Target, a DUF2185 domain-containing protein: MSNDWAFAEPQTHAVVTLKQITEGEAPILLVFHEKSDGDWLFLDGGPFSVEEASLVPFQTIATLDPSIVELAKLPPGWTAKRSARGEPWQCSPSKELPEA

Starting binder, a 94-residue minibinder: SERRERLRREAEKLVERLEENPEFSKEELILLLKLLKALLRIYGEDDPEFDEYVERAEELLERVKEAAEDEESIQEAIREFIEFIREIIREVAR

Co-folded model of the target and the binder:
């Protein structure tokens, strides 16, 4: 049991990811924190099949890759990406409806 | 390109899935729309036309979230979803 949970969402909060990530075959390289419902998507940044999508507890992702704790303050409506595991996250607002 | 061809194939799978099982829950439709939006962002990163598709996917996602839980409302959302995906398929195949 972890007492040091850094995210605003509870550890049991369901998040979207890919089977290749949960099976340890692909790294997490692209993260969306959705503005509309505050959901989280943890993706490998490359092409994926819809059959590979899954919902898992947030804690499952944090256990698989503890470096996502660096994104605990990523605001809703923002995207984080990196070129490889171990590289710094580059965070920016997600491309959505422009204000203009 | 290979990424655009893969997008087309995944989009076709979404249409097939929606047509074969029209009794999706609201939650399942929301998941599929989020996946489509993610695919569009990944493959359309440098194409302004795909920025428009991402915006339309977000608008559809909001409408699905606000839709009534009754069967007619969900079926209408499914039809809108299918039509949108078919438009994307046509553009990617060009």
């Amino acid at each position: 049991m972890s007492n040091d949970w850094a995210f605003a969402e509870p550890q049991t909060h369901a998040v979207v990811t890919l089977k290749q990530i949960t099976e340890g075959e692909a790294p997490i390289l692209l993260v969306f924190h959705e503005k509309s419902d505050g959901d989280w998507l943890f993706l490998d940044g490359g092409p994926f099949s819809v059959e590979e999508a899954s919902l898992v507890p947030f804690q499952t992702i944090a256990t698989l890759d503890p470096s996502i704790v660096e994104l605990a303050k990523l605001p809703p409506g923002w995207t984080a990406k990196r070129s490889a595991r171990g590289e710094p996250w580059q965070c920016s607002p997600s491309k959505e409806l422009p204000e203009a | 390109s290979e990424r655009r061809e893969r997008l087309r194939r995944e989009a076709e799978k979404l249409v097939e899935r929606l047509e074969e099982n029209p009794e999706f829950s609201k939650e399942e439709l929301i998941l599929l729309l989020k996946l489509l939006k993610a695919l569009l962002r990944i493959y359309g990163e440098d194409d302004p036309e795909f920025d428009e598709y991402v915006e339309r996917a977000e608008e559809l996602l909001e409408r699905v979230k606000e839709a009534a839980e009754d069967e007619e409302s969900i079926q209408e959302a499914i039809r809108e979803f299918i039509e949108f995906i078919r438009e994307i398929i046509r553009e990617v195949a060009r």

The site on the target combines nonpolar residues (V16, L30, F32, F48, V50) with an acidic loop (E34 to D39) and a stretch near the C-terminus (S94 to L97). The binder's second helix lies across it, flanked by the first and third. All structures here are modeled, so every effect on binding is a prediction. Each mutant is built on, and compared with, the best design so far: the incumbent.

Binder L39 packs against target F48. True or false: L39->Q would outperform the starting design in predicted binding.

Result: True, and it becomes the incumbent. Glutamine keeps the packing and adds a hydrogen bond to target F48's backbone, which probably explains the gain.

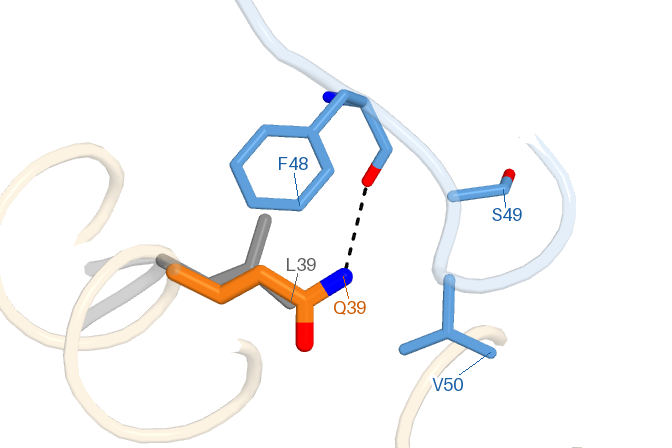
L39->Q beside target F48, S49 and V50, with the old side chain gray, the new one orange and target residues blue. The close-ups each come from a single predicted structure, whose polar contacts are dashed; the discussion ignores those that don't recur across predictions.

Binder R41 rests on target F32 and forms salt bridges with target E34 and E96; binder L61 grazes target S36. If you tried R41->H with L61->I, what would you anticipate?

Result: A predicted improvement, and both carry forward. H41 gives up the salt bridges but packs on target L30 and F32, while I61 remains peripheral. A compact ring may suit this nonpolar patch, though this mutant cannot separate the mutations.

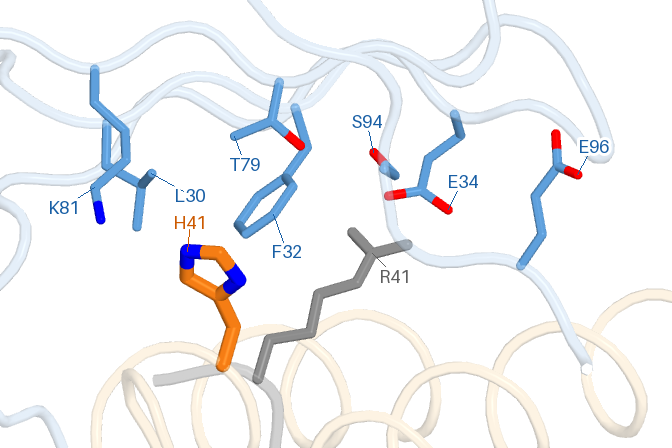
R41->H near target L30, F32, E34 and E96.

Binder E10 hydrogen-bonds to target S49, K34 pairs with target D37 and D39, and Q39 holds target F48. Should you expect E10->I, K34->P and Q39->F to leave binding intact?

Result: No, the prediction is far worse, and the binder finds no reliable placement. All three remove polar groups, and proline may also disrupt the helix.

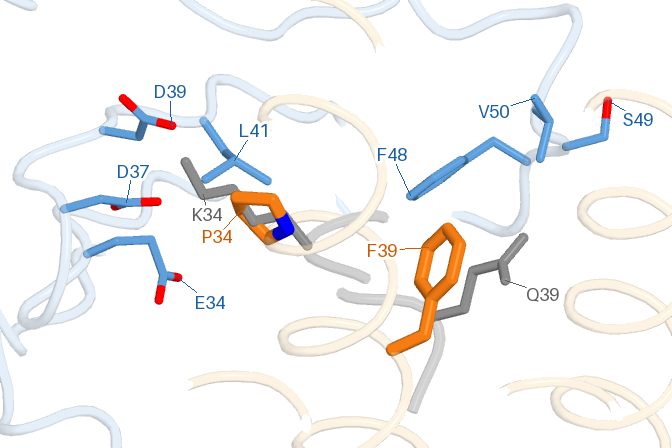
K34->P and Q39->F with target D37, D39 and F48.

Binder K37 forms a salt bridge with target E34. Is K37->R worth pursuing?

Result: Not for binding, which is predicted to stay about the same, so lysine remains. Arginine keeps the bridge and reaches target F32, but binder E45 loses its bridge to target K81.

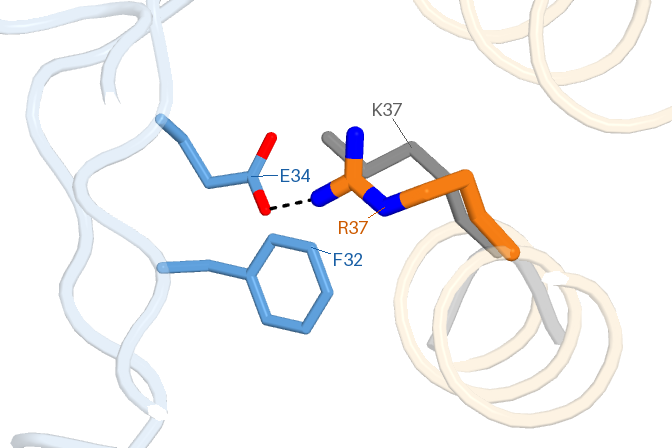
K37->R beside target F32 and E34.

Binder L35 nestles against target F48, V50 and A53, and E62 touches target S36. Does L35->I with E62->K retain, exceed or fall short of the incumbent's binding?

Result: It falls far short in the model. Isoleucine keeps the same partners, but K62 loses contact, and the first helix loses its hydrogen bonds to target S49. Either mutation could be responsible.

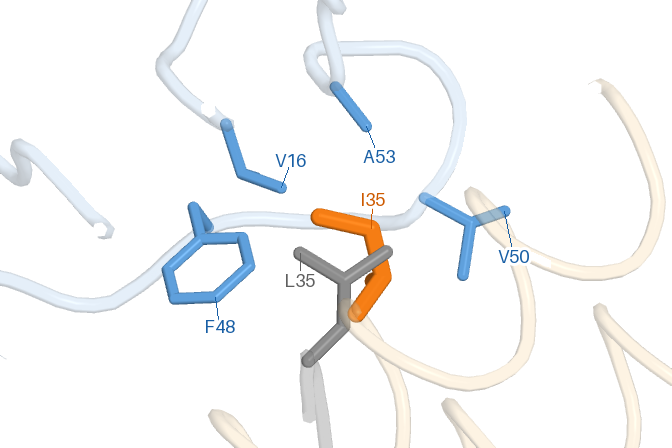
L35->I among target V16, F48, V50 and A53.

Binder K34 packs on target E34 and bridges to target D37 and D39. True or false: K34->A would outperform the incumbent.

Result: False; it is predicted to do far worse, with no dependable binding position. Alanine probably lacks the reach and polar tip needed to engage the acidic loop.

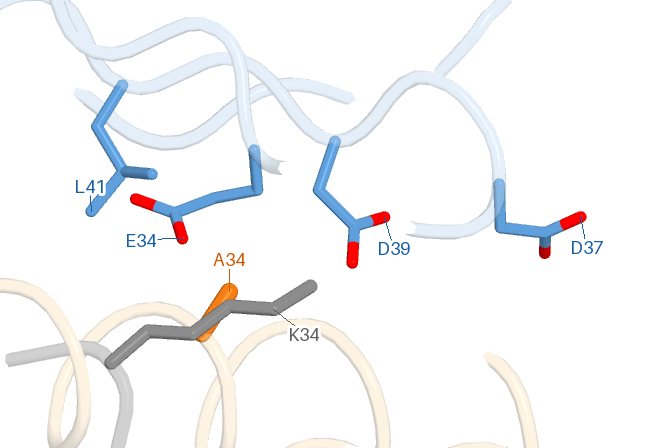
K34->A facing target E34, D37, D39 and L41.

Binder I42 sits against target L30, G45, G46 and F48, and E59 against target L97. What would you anticipate from I42->F with E59->R?

Result: A steep predicted decline. F42 trades target L30 and F48 for P47, and R59 only brushes target L97. The ring may be too bulky here, although it is not tested alone.

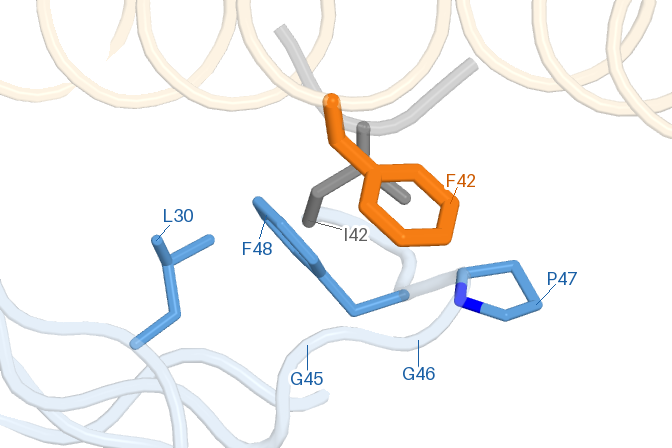
I42->F near target L30, G45, G46, P47 and F48.

Binder R6 leans on target P47, K34 engages the acidic loop, and E59 touches target L97. Would R6->H, K34->Q and E59->W leave binding intact or change it?

Result: Change it for the better, by prediction, and all three join the incumbent. Q34 packs on target E34 and L41 and hydrogen-bonds to target D39; H6 and W59 make little or no contact. The credit cannot be divided, but position 34 apparently can do without a charge.

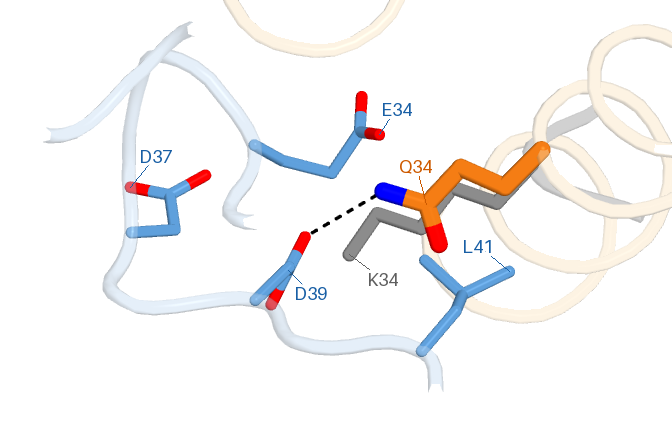
K34->Q with target E34, D37, D39 and L41.

Binder L35 contacts target F48, V50 and A53, H41 covers target L30 and F32, and E58 skims target K35, S94 and K95. Is combining L35->V, H41->R and E58->A worthwhile?

Result: No, modeled binding is much worse and the binder shifts. V35 loses target F48, while R41 leaves target L30 and regains its salt bridges. Lost nonpolar packing is a plausible cause.

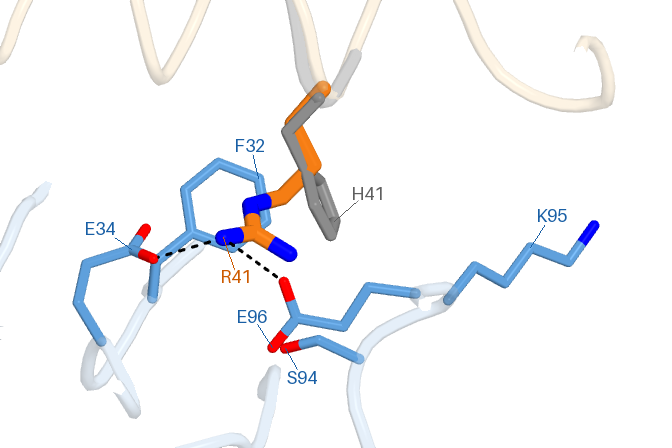
H41->R near target F32, E34 and E96, with the old binder overlaid on the new pose.

Binder K37 contacts target F32 and E34, E62 packs on target K35 and hydrogen-bonds to target S36, and E91 has no steady partner. Do K37->R, E62->R and E91->K together retain, exceed or fall short of the incumbent's binding?

Result: They fall far short in the prediction. R37 adds salt bridges to target D37 and D39, but R62 loses the hydrogen bond, and K91 stays uninvolved. Since K37->R alone was neutral earlier, position 62 is the likelier cause.

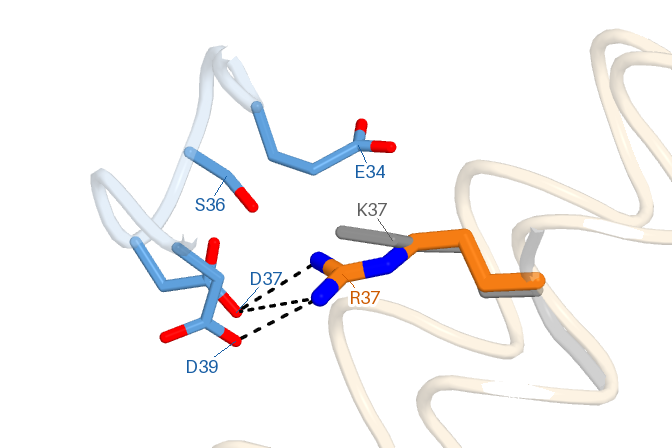
K37->R near target E34, D37 and D39, with the old binder overlaid on the new pose.

Binder H41 lies against target L30 and F32. True or false: H41->R alone would outperform the incumbent.

Result: False, it is computed to underperform badly. Arginine gains a salt bridge to target E34 and a hydrogen bond to target K95's backbone, but loses target L30, and neighboring packing loosens. Fit seems to matter more than charge here.

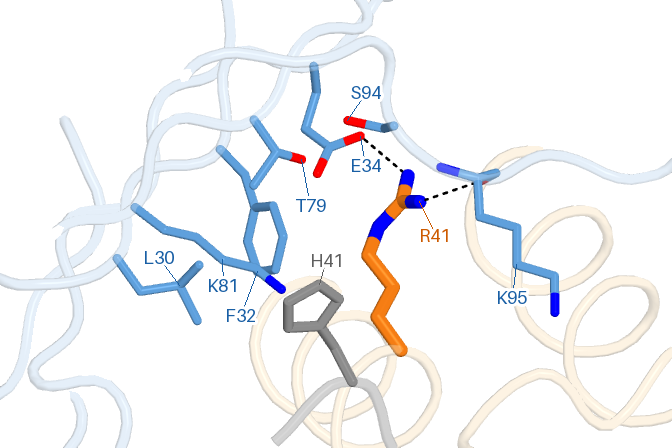
H41->R with target L30, F32, E34 and K95.

Binder H41 packs on target L30 and F32, while E55 and E58 lightly touch the stretch around target K95. What would you anticipate from H41->N, E55->D and E58->N?

Result: A large predicted decline. D55 settles on target L97, but N41 and N58 make only glancing contacts. Losing histidine's ring packing may again contribute.

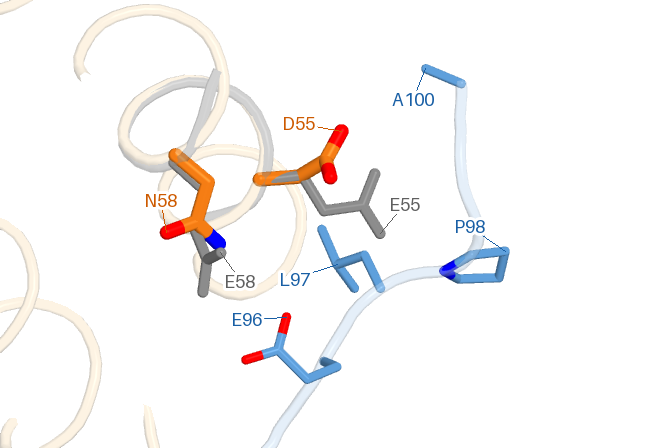
E55->D and E58->N near target E96 and L97, with the old binder overlaid on the new pose.

Binder E55 grazes target K95, E96 and L97. Should you expect E55->Q to leave binding intact?

Result: Yes, the prediction hardly moves, and the incumbent stays. Glutamine packs more closely on the same residues, so extra contact at this edge seems to count for little.

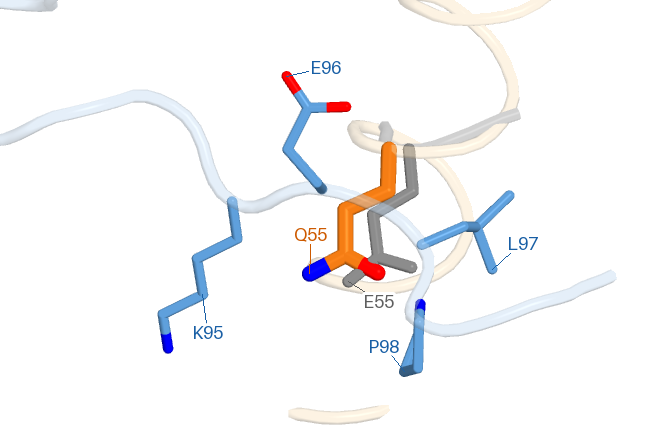
E55->Q beside target K95, E96 and L97.

Binder I42 spans target L30, G45, G46 and F48, I61 brushes target E34, and E62 holds target K35 and S36. Is I42->V with I61->H and E62->S worth pursuing?

Result: No, it is predicted to bind far worse. H61 gains a hydrogen bond to target D37, but V42 keeps only target G46, and S62 loses its partners. The shorter side chains probably cannot reach.

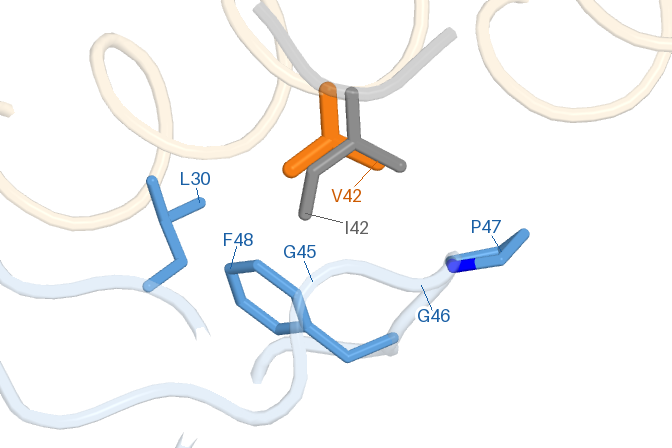
I42->V near target L30, G45, G46 and F48.

Binder L35 meets target F48, V50 and A53, Y43 packs on target P47 and hydrogen-bonds to target F48's backbone, and E62 bonds to target S36. How does the mutant with L35->M, Y43->E and E62->D compare with the incumbent?

Result: Its predicted binding falls far short. M35 loses target V50, and E43 and D62 lose their hydrogen bonds. Any of these losses could matter.

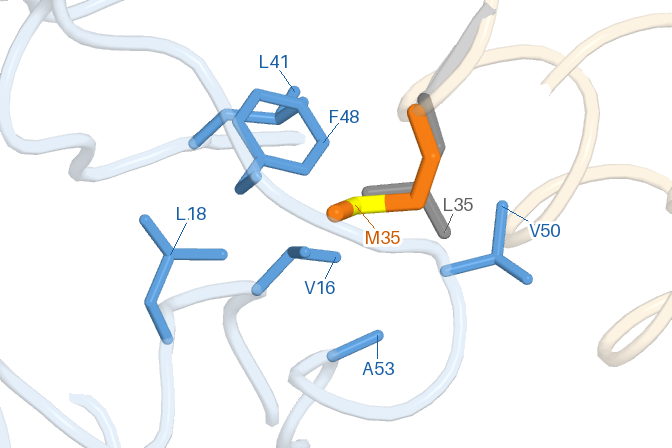
L35->M among target V16, F48, V50 and A53.

Binder K37 contacts target F32 and E34, E58 is peripheral, and D70 has no steady partner. True or false: K37->R, E58->A and D70->N together would outperform the incumbent.

Result: False, they underperform in the model. R37 keeps the salt bridge but loses target F32, and the other two remain marginal. The contacts offer no clear explanation.

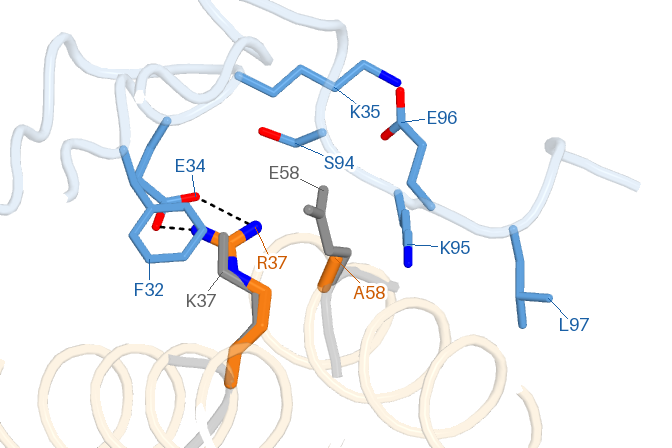
K37->R and E58->A near target F32, E34, K95 and E96.

Binder L35 and Q39 both pack on target F48, Q39 also bonds to its backbone, and E58 skims target K95. What would you anticipate from L35->Y, Q39->F and E58->T?

Result: A sharp predicted decline. Y35 hydrogen-bonds to target V50's backbone and T58 meets target D37, but F39 cannot make glutamine's hydrogen bond. The binder shifts and loses packing on target F32, perhaps displaced by the larger rings.

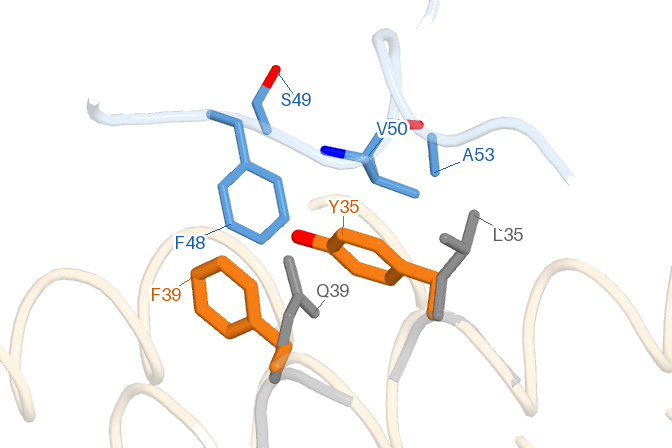
L35->Y and Q39->F near target F48, V50 and A53, with the old binder overlaid on the new pose.

Binder E62 packs on target K35 and hydrogen-bonds to target S36. Would E62->R leave binding intact or change it?

Result: Change it, much for the worse in the prediction. Arginine loses the hydrogen bond and places a positive charge beside target K35, where repulsion is likely.

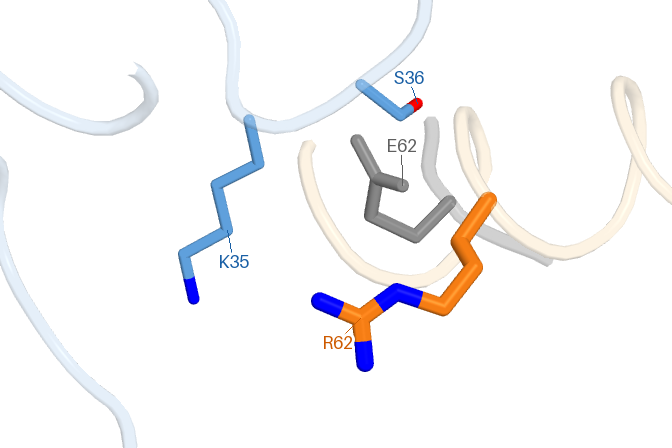
E62->R beside target K35 and S36.

The best design carries R6->H, K34->Q, L39->Q, R41->H, E59->W and L61->I, and is predicted to bind far better than the start, with a confidently modeled interface.

Final binder: SERREHLRREAEKLVERLEENPEFSKEELILLLQLLKAQLHIYGEDDPEFDEYVERAEWLIERVKEAAEDEESIQEAIREFIEFIREIIREVAR

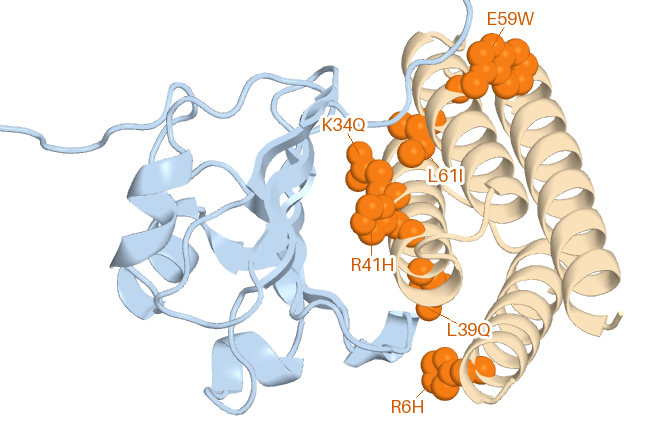
The final complex, with the target pale blue, the binder pale orange and the mutated side chains as orange spheres.

For this target, the predictions favor a second helix that combines close packing with well-placed hydrogen bonds. Single mutations support glutamine at binder position 39 for target F48's backbone, histidine at 41 for target L30 and F32, and a long polar side chain at 34 for the acidic loop. On the third helix, they favor glutamate at 62 beside target K35 and S36. Binder L35, I42 and Y43 also appear worth keeping around target F48, though they were changed only in combinations. Position 37 tolerates lysine or arginine, and 55 glutamate or glutamine.

The predictions discourage alanine at 34, arginine at 41 or 62 and, less certainly, proline at 34 and resized side chains at 35 and 42. Although the target offers many acidic residues, extra salt bridges do not appear to compensate for lost packing.